The starting design is an antibody Fv that sits against a DUF5678 domain-containing protein from Cyanophyceae, touching it with both the heavy chain (HC) and the light chain (LC).

Target: MSMSEISVEELAGILEKDNQWLADHYDDLIQKYPGKTVAIENGEVVAVGNDYGDVYRPFLKEKRLVMPLVVEVPHPDDRHDGVLLSFR

Starting design: VH: EVQLVESGGGLVQPGGSLRLSCAASGFNFSYFDMHWVRQAPGKGLEWVASIRLVLKRTSYADSVKGRFTISADTSKNTAYLQMNSLRAEDTAVYYCARFHPHLRVIPPDDPDYDIIYWGQGTLVTVSS VL: DIQMTQSPSSLSASVGDRVTITCRASQSVLSQLAWYQQKPGKAPKLLIYSASFLQSGVPSRFSGSRSGTDFTLTISSLQPEDFATYYCQQYRVYPWTFGQGTKVEIK

Folding the sequences together gives this model.
Amino acid sequence: MSMSEISVEELAGILEKDNQWLADHYDDLIQKYPGKTVAIENGEVVAVGNDYGDVYRPFLKEKRLVMPLVVEVPHPDDRHDGVLLSFR
Amino acid sequence: EVQLVESGGGLVQPGGSLRLSCAASGFNFSYFDMHWVRQAPGKGLEWVASIRLVLKRTSYADSVKGRFTISADTSKNTAYLQMNSLRAEDTAVYYCARFHPHLRVIPPDDPDYDIIYWGQGTLVTVSS
Amino acid sequence: DIQMTQSPSSLSASVGDRVTITCRASQSVLSQLAWYQQKPGKAPKLLIYSASFLQSGVPSRFSGSRSGTDFTLTISSLQPEDFATYYCQQYRVYPWTFGQGTKVEIK
């Protein structure tokens, strides 16, 4: 199987891991990176920036099938329980 | 070429039922979220329902919850909206839209894809 | 639910004018906001996503910006094909909600 293809089942696994990772680490992200955007790969923050585009575009220019998870981290006052529902 | 084609609209009496279809082509339907959004004549846009195909999750606007059901058949690349107990206020053009909120995988056949792509709509008229 | 308040409801402008439309969210939507153009009898067309990302194929005279919960769509030099109704939409949480629209008319 080529690296240029990913199955729906593999994608579902990635999204479920993302949901679980965010559920486990969302409070820590808010503490450490309030108001920032972060890229996460293999459970690690691999990039930090001020907005989604600044973080995402460099990865988009790479020839990757699977992009890192890019998350806008709210300030504590901007937290919304609906984010957890979107990931679930 | 990406296409979303809605069908199944028409005239129906209050209390009646109608099933809308959104046939997708030019992309792998199974990787996306599908949405129905409606627009009453001369009015703004109102989100109706969503199906997240990868995770098999659905969401509904309060105005339609319990009356409308969104579903999909991935073998036919088609999303559906079953509308029951229709009311006059359900009269609208119904659009389906493809949404990719998770930019984890870029589809191989669309490297500059639209995050939100809309069909052309189908008219539903609920009238005596 | 997050309400999106769009202003103005309508405006008249001439070709070449700079046009600014604003949208305010009742709660934070981060940058998860889109702008659409809609012409009579047509589906909405995506212009801007993630508050400031220009969709592929959309002219560079369109731009979007964010300040907190305030969002702005700017058309730097209005063209004849830009006379339409414009909507903002948040997609951070369900239910997705739209602004009521801004009709841009020929002066």

All complexes here are modeled, and the binding outcomes are predictions drawn from them, not measurements. Numbering runs sequentially along each chain; binder residues are marked HC or LC, and unmarked residues are the target's.

HC Y31, HC V54 and HC L55 lie along the target's N-terminal stretch, from I6 to L15. In CDR-H3, HC R104 forms a salt bridge with D18 and hydrogen bonds with the M67 backbone. LC F53 rests on the helix bearing Y52, while CDR-L1 and the framework residue LC R66 meet E72.

The first variant, HC I106F, replaces a CDR-H3 isoleucine lying against L60 and M67. It scores level with the start and is not kept. The phenylalanine only grazes S2 and Y56, and new contacts from HC R57 to F87 and R88 may offset the lost packing.

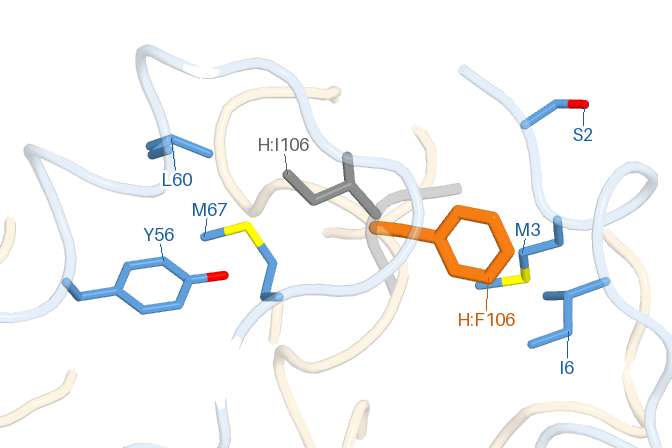
HC I106F near target Y56, L60 and M67, with the old side chain gray, the new one orange and target residues blue. These views use one predicted model apiece and draw its polar contacts as dashes; the discussion ignores those that don't recur across predictions.

HC L55F alters a CDR-H2 leucine that rests on L15. The prediction is essentially unchanged, and the leucine stays. The ring covers both L15 and E16, but the extra reach apparently adds little.

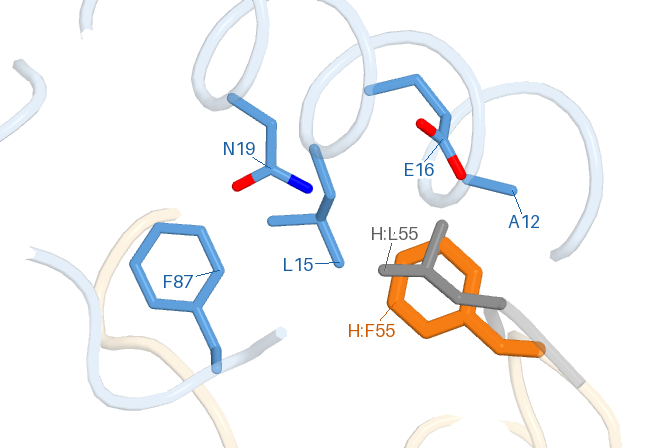
HC L55F beside target L15 and E16.

HC L55T puts a small polar residue at the same contact with L15. This variant ties with the start and is set aside. Threonine leaves L15 and merely brushes R88; gains elsewhere, including a hydrogen bond from HC R52 to the F87 backbone, may compensate.

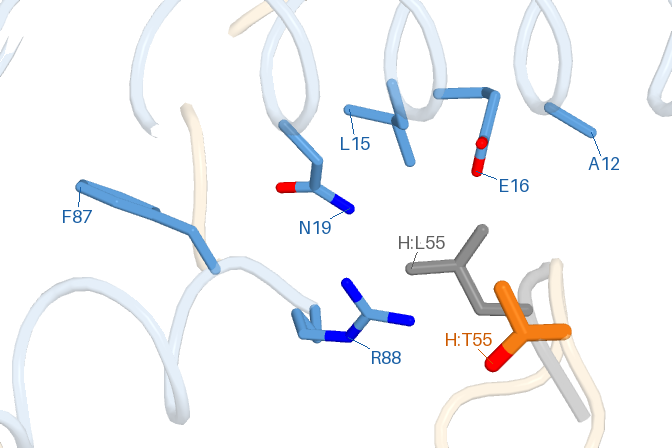
HC L55T with target L15, F87 and R88.

In CDR-H1, HC S30I replaces a serine that just reaches V8. It comes out neither ahead nor behind, so the start remains the current lead. Isoleucine does settle against V8, suggesting that this hydrophobic contact is worth little.

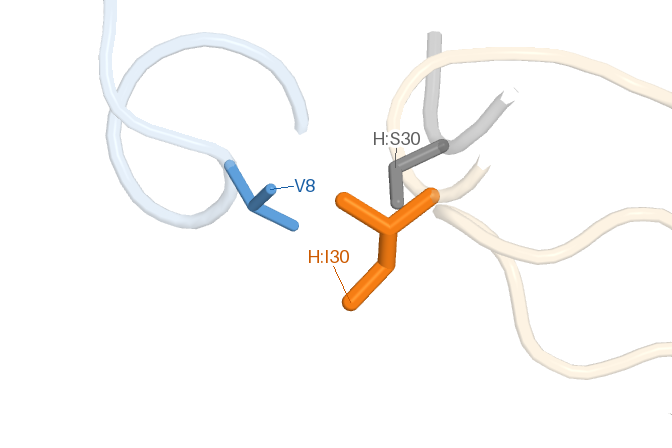
HC S30I next to target V8.

HC P107L changes a CDR-H3 proline that has no lasting contact with the target. The variant comes out ahead in the prediction and becomes the current lead. Leucine makes no steady contact either, although LC R92 now meets V83. The contacts do not readily explain the gain; removing proline may relax the loop's backbone.

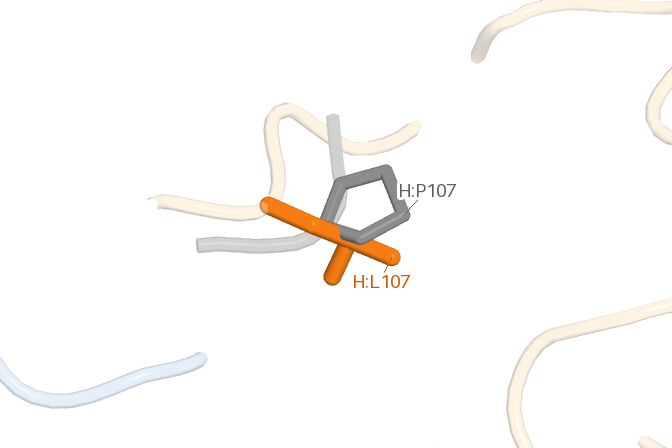
HC P107L, with no target residue near enough to draw.

The next variant is HC H102Q + LC V29I + LC L30W + LC Q32K. In the current lead, HC H102 grazes Y52 and Y56, LC V29 has no stable contact, LC L30 lies on E72 and P74, and LC Q32 brushes E72. The combination scores above that lead, and all four replacements are carried forward. LC W30 spreads across V71, E72, V83 and F87, HC Q102 lightly meets N19 and L69, and the other two have no steady partner. LC S31 loses its hydrogen bonds to E72 but joins LC S50 against Y52. The broad indole plausibly suits its mostly hydrophobic patch, though this variant alone cannot assign credit.

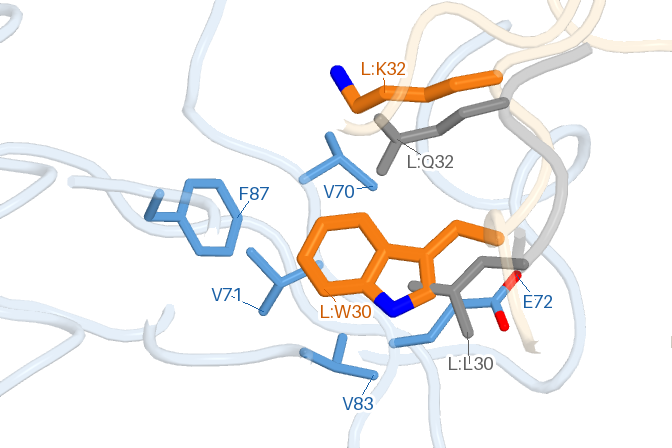
LC L30W + LC Q32K near target V71, E72, V83 and F87, with the old binder laid onto the new pose.

HC V105P replaces a CDR-H3 valine now nestled against M3 and L11. It scores below the current lead. The pose shifts, proline only skims R64 and L65, and HC R104 loses its salt bridge to D18. Proline's restricted backbone may be a poor fit for this part of the loop.

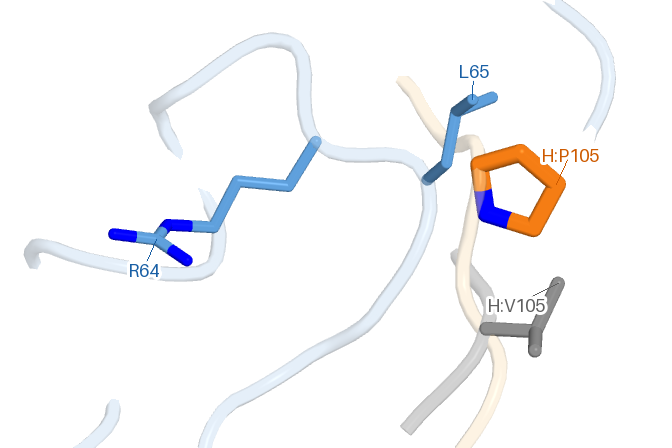
HC V105P near target R64 and L65, with the old binder laid onto the new pose.

HC V54I + HC L55Y + HC R104H + LC F53A changes three loops at once. The original CDR-H2 pair covers L11, A12, L15 and E16, the arginine engages L15, D18 and M67 to L69, and the phenylalanine lies along the Y52 helix. The variant comes out far behind, and the model finds no reliable placement for it. Losing the salt bridge or the aromatic packing could be responsible, but the four effects cannot be separated.

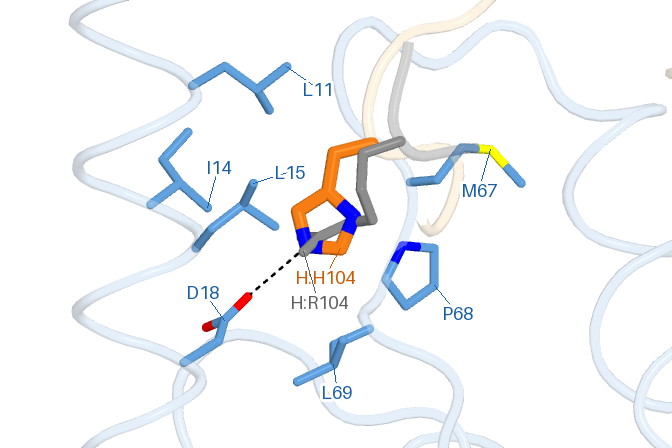
HC R104H with target L15, D18, M67, P68 and L69.

LC W30L returns the tryptophan covering V71, E72, V83 and F87 to leucine. The result scores far below the current lead, with no dependable docking arrangement. This single reversion shows that the lead relies on the tryptophan, probably because leucine is too small to span the patch.

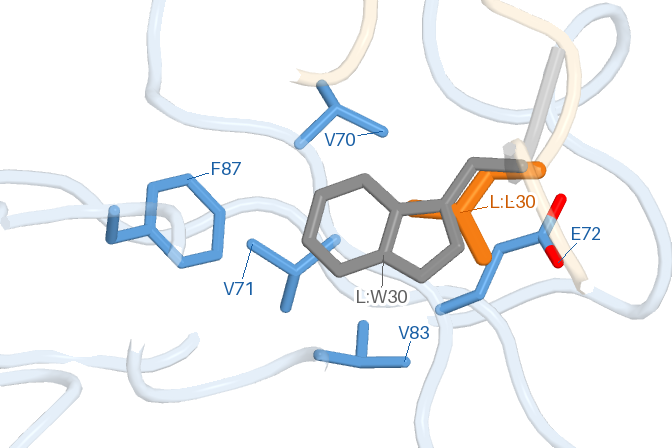
LC W30L near target V71, E72, V83 and F87, with the variant laid onto the earlier pose.

HC Q102G removes the CDR-H3 side chain that lightly touches N19 and L69. In the prediction it falls far behind. Glycine holds no contact, the pose moves, and LC W30 leaves V83. The glutamine's sparse contacts hardly explain so large a loss, which may instead reflect a change in loop shape.

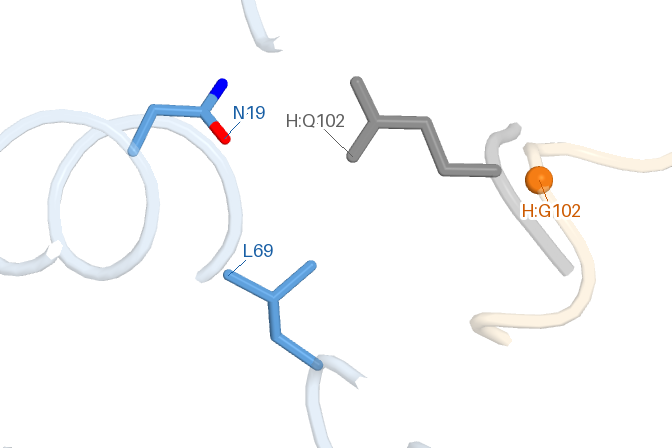
HC Q102G beside target N19 and L69.

HC L55T is now tried in the current lead, where the leucine covers L15 and E16. Here it scores below the lead, with threonine only glancing A12. Since the same replacement is neutral in the starting design, the value of this packing seems to depend on the surrounding interface.

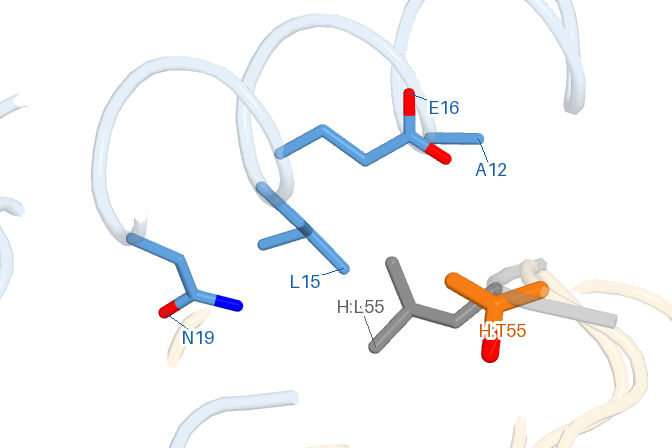
HC L55T near target A12, L15 and E16.

LC Y49H alters a framework tyrosine in marginal contact with L60. This variant comes out far behind. Histidine has no stable partner, and both LC S31 and LC F53 lose Y52, although other contacts form. The tyrosine may position its neighbors against this helix.

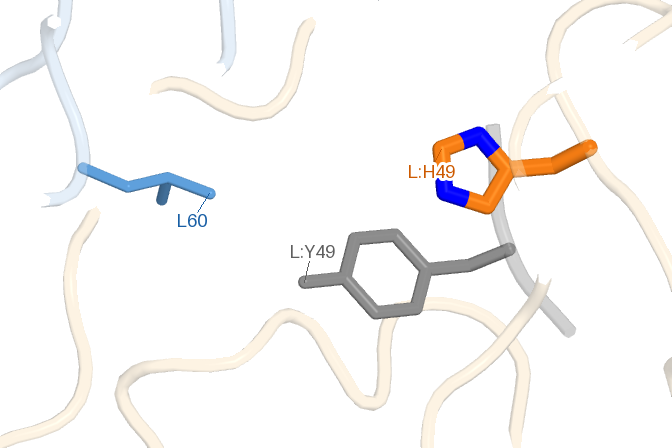
LC Y49H beside target L60.

LC F53Y adds a hydroxyl to the CDR-L2 ring that lies on Y52, G53, Y56, R57 and L60. It scores below the current lead. Tyrosine retains only R57 and L60, perhaps because its polar tip cannot be buried where phenylalanine sits.

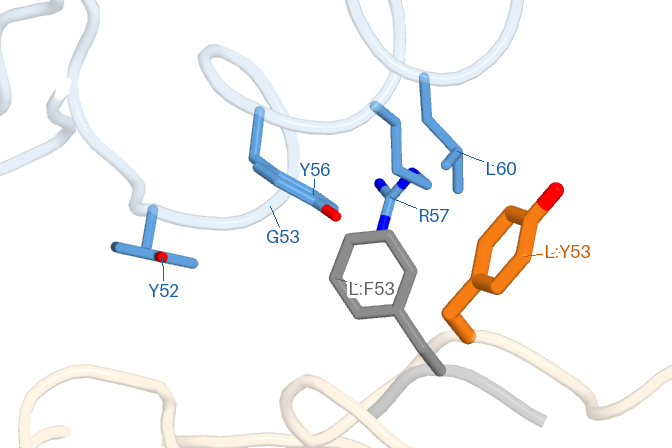
LC F53Y against target Y52, G53, Y56, R57 and L60.

HC L103G strips the side chain from a CDR-H3 residue whose backbone hydrogen bonds to Y56. The variant comes out ahead and becomes the current lead. Glycine itself has no steady contact, but the loop's bonding changes. HC V105 takes over backbone pairing with M67 from HC R104, HC Q102 gains a hydrogen bond to N19, and HC I106 loses its backbone bond to L65. Glycine's flexibility probably lets the loop adopt a more favorable register.

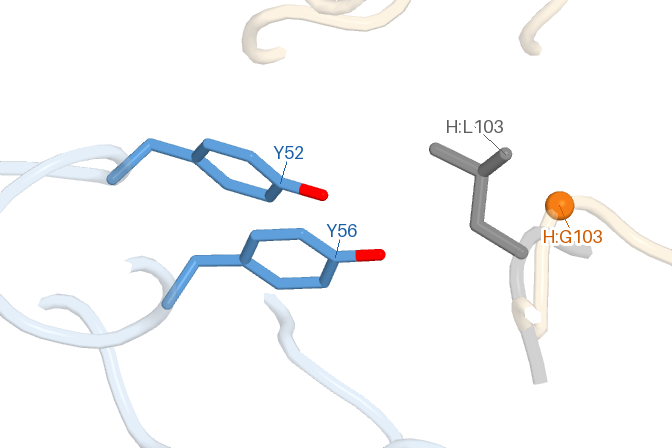
HC L103G near target Y52 and Y56.

HC V105P is tested in this new setting, where the valine touches M67 and pairs with its backbone. The prediction places it behind the lead. Proline still touches M67, but the backbone bond disappears, as does the bond from HC Q102 to N19. Its rigid ring and missing amide hydrogen likely make it unsuitable in either loop arrangement.

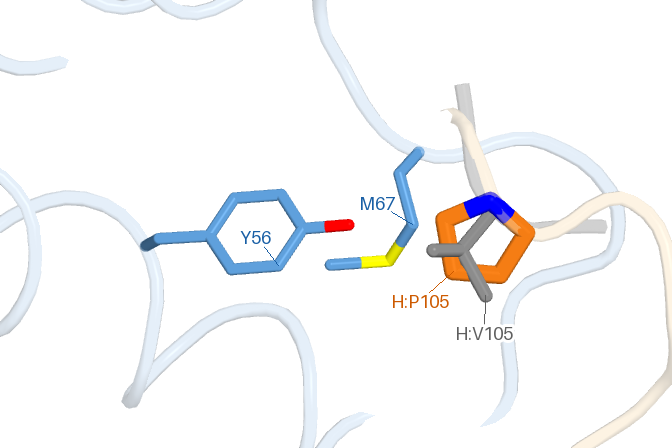
HC V105P with target Y56 and M67.

HC L107P restores the original proline where leucine now contacts M1, S2 and M3 and both touches and pairs backbones with L65. It scores below the current lead. Proline rests on R64 and L65, without the backbone bond or the N-terminal contacts. Both comparisons at this position thus favor leucine, plausibly for its less constrained backbone.

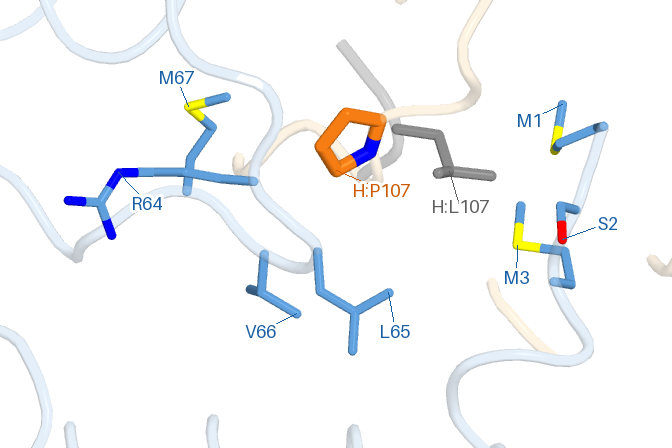
HC L107P among target M1, S2, M3, R64 and L65.

HC R104D reverses the charge of the arginine that bridges to D18, bonds to the M67 backbone and lies against L15, P68 and L69. It comes out behind in the prediction. The pose shifts, with aspartate hydrogen bonding to Y52 and touching Y56, and HC V105 no longer pairs with M67. A short acidic side chain is presumably repelled by D18 and cannot reproduce arginine's packing.

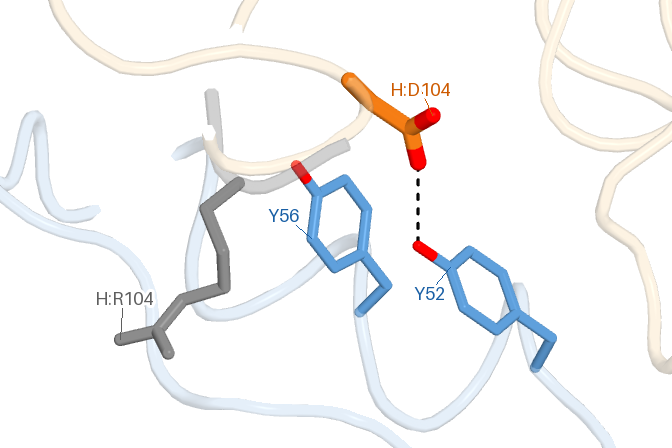
HC R104D near target Y52 and Y56, with the old binder laid onto the new pose.

The best design overall is HC H102Q + HC L103G + HC P107L + LC V29I + LC L30W + LC Q32K. It scores far above the start, and its modeled interface is moderately confident.

Final design: VH: EVQLVESGGGLVQPGGSLRLSCAASGFNFSYFDMHWVRQAPGKGLEWVASIRLVLKRTSYADSVKGRFTISADTSKNTAYLQMNSLRAEDTAVYYCARFHPQGRVILPDDPDYDIIYWGQGTLVTVSS VL: DIQMTQSPSSLSASVGDRVTITCRASQSIWSKLAWYQQKPGKAPKLLIYSASFLQSGVPSRFSGSRSGTDFTLTISSLQPEDFATYYCQQYRVYPWTFGQGTKVEIK

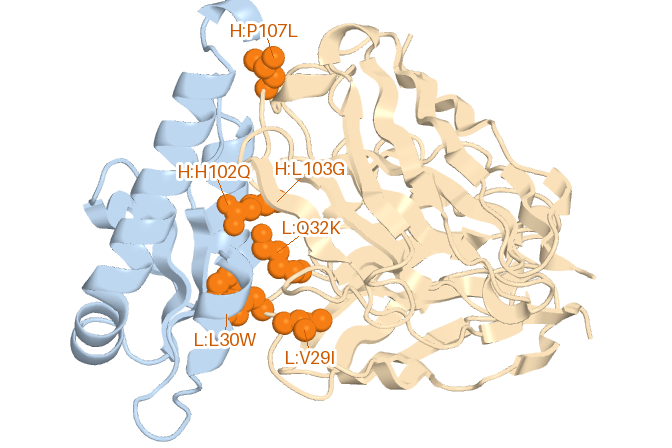
The whole final complex, with the target pale blue, the binder pale orange and side chains that differ from the start as orange spheres.

Against this target, the predictions favor a CDR-H3 that pairs its backbone with L65 and M67. That arrangement goes with glutamine at HC 102 facing N19, glycine at HC 103, a long positive side chain at HC 104 for D18, and aliphatic residues at HC 105 to 107. On the light chain, they favor tryptophan at LC 30 over V71, V83 and F87, phenylalanine at LC 53 along the Y52 helix, and a supporting tyrosine at LC 49. A hydrophobic residue at HC 55 is worth keeping against L15, whereas extra bulk at HC 30, 55 or 106 brings no predicted gain in the starting design. The replacements to avoid are proline at HC 105 or 107, glycine at HC 102, an acid at HC 104, leucine at LC 30, histidine at LC 49 and an added hydroxyl at LC 53.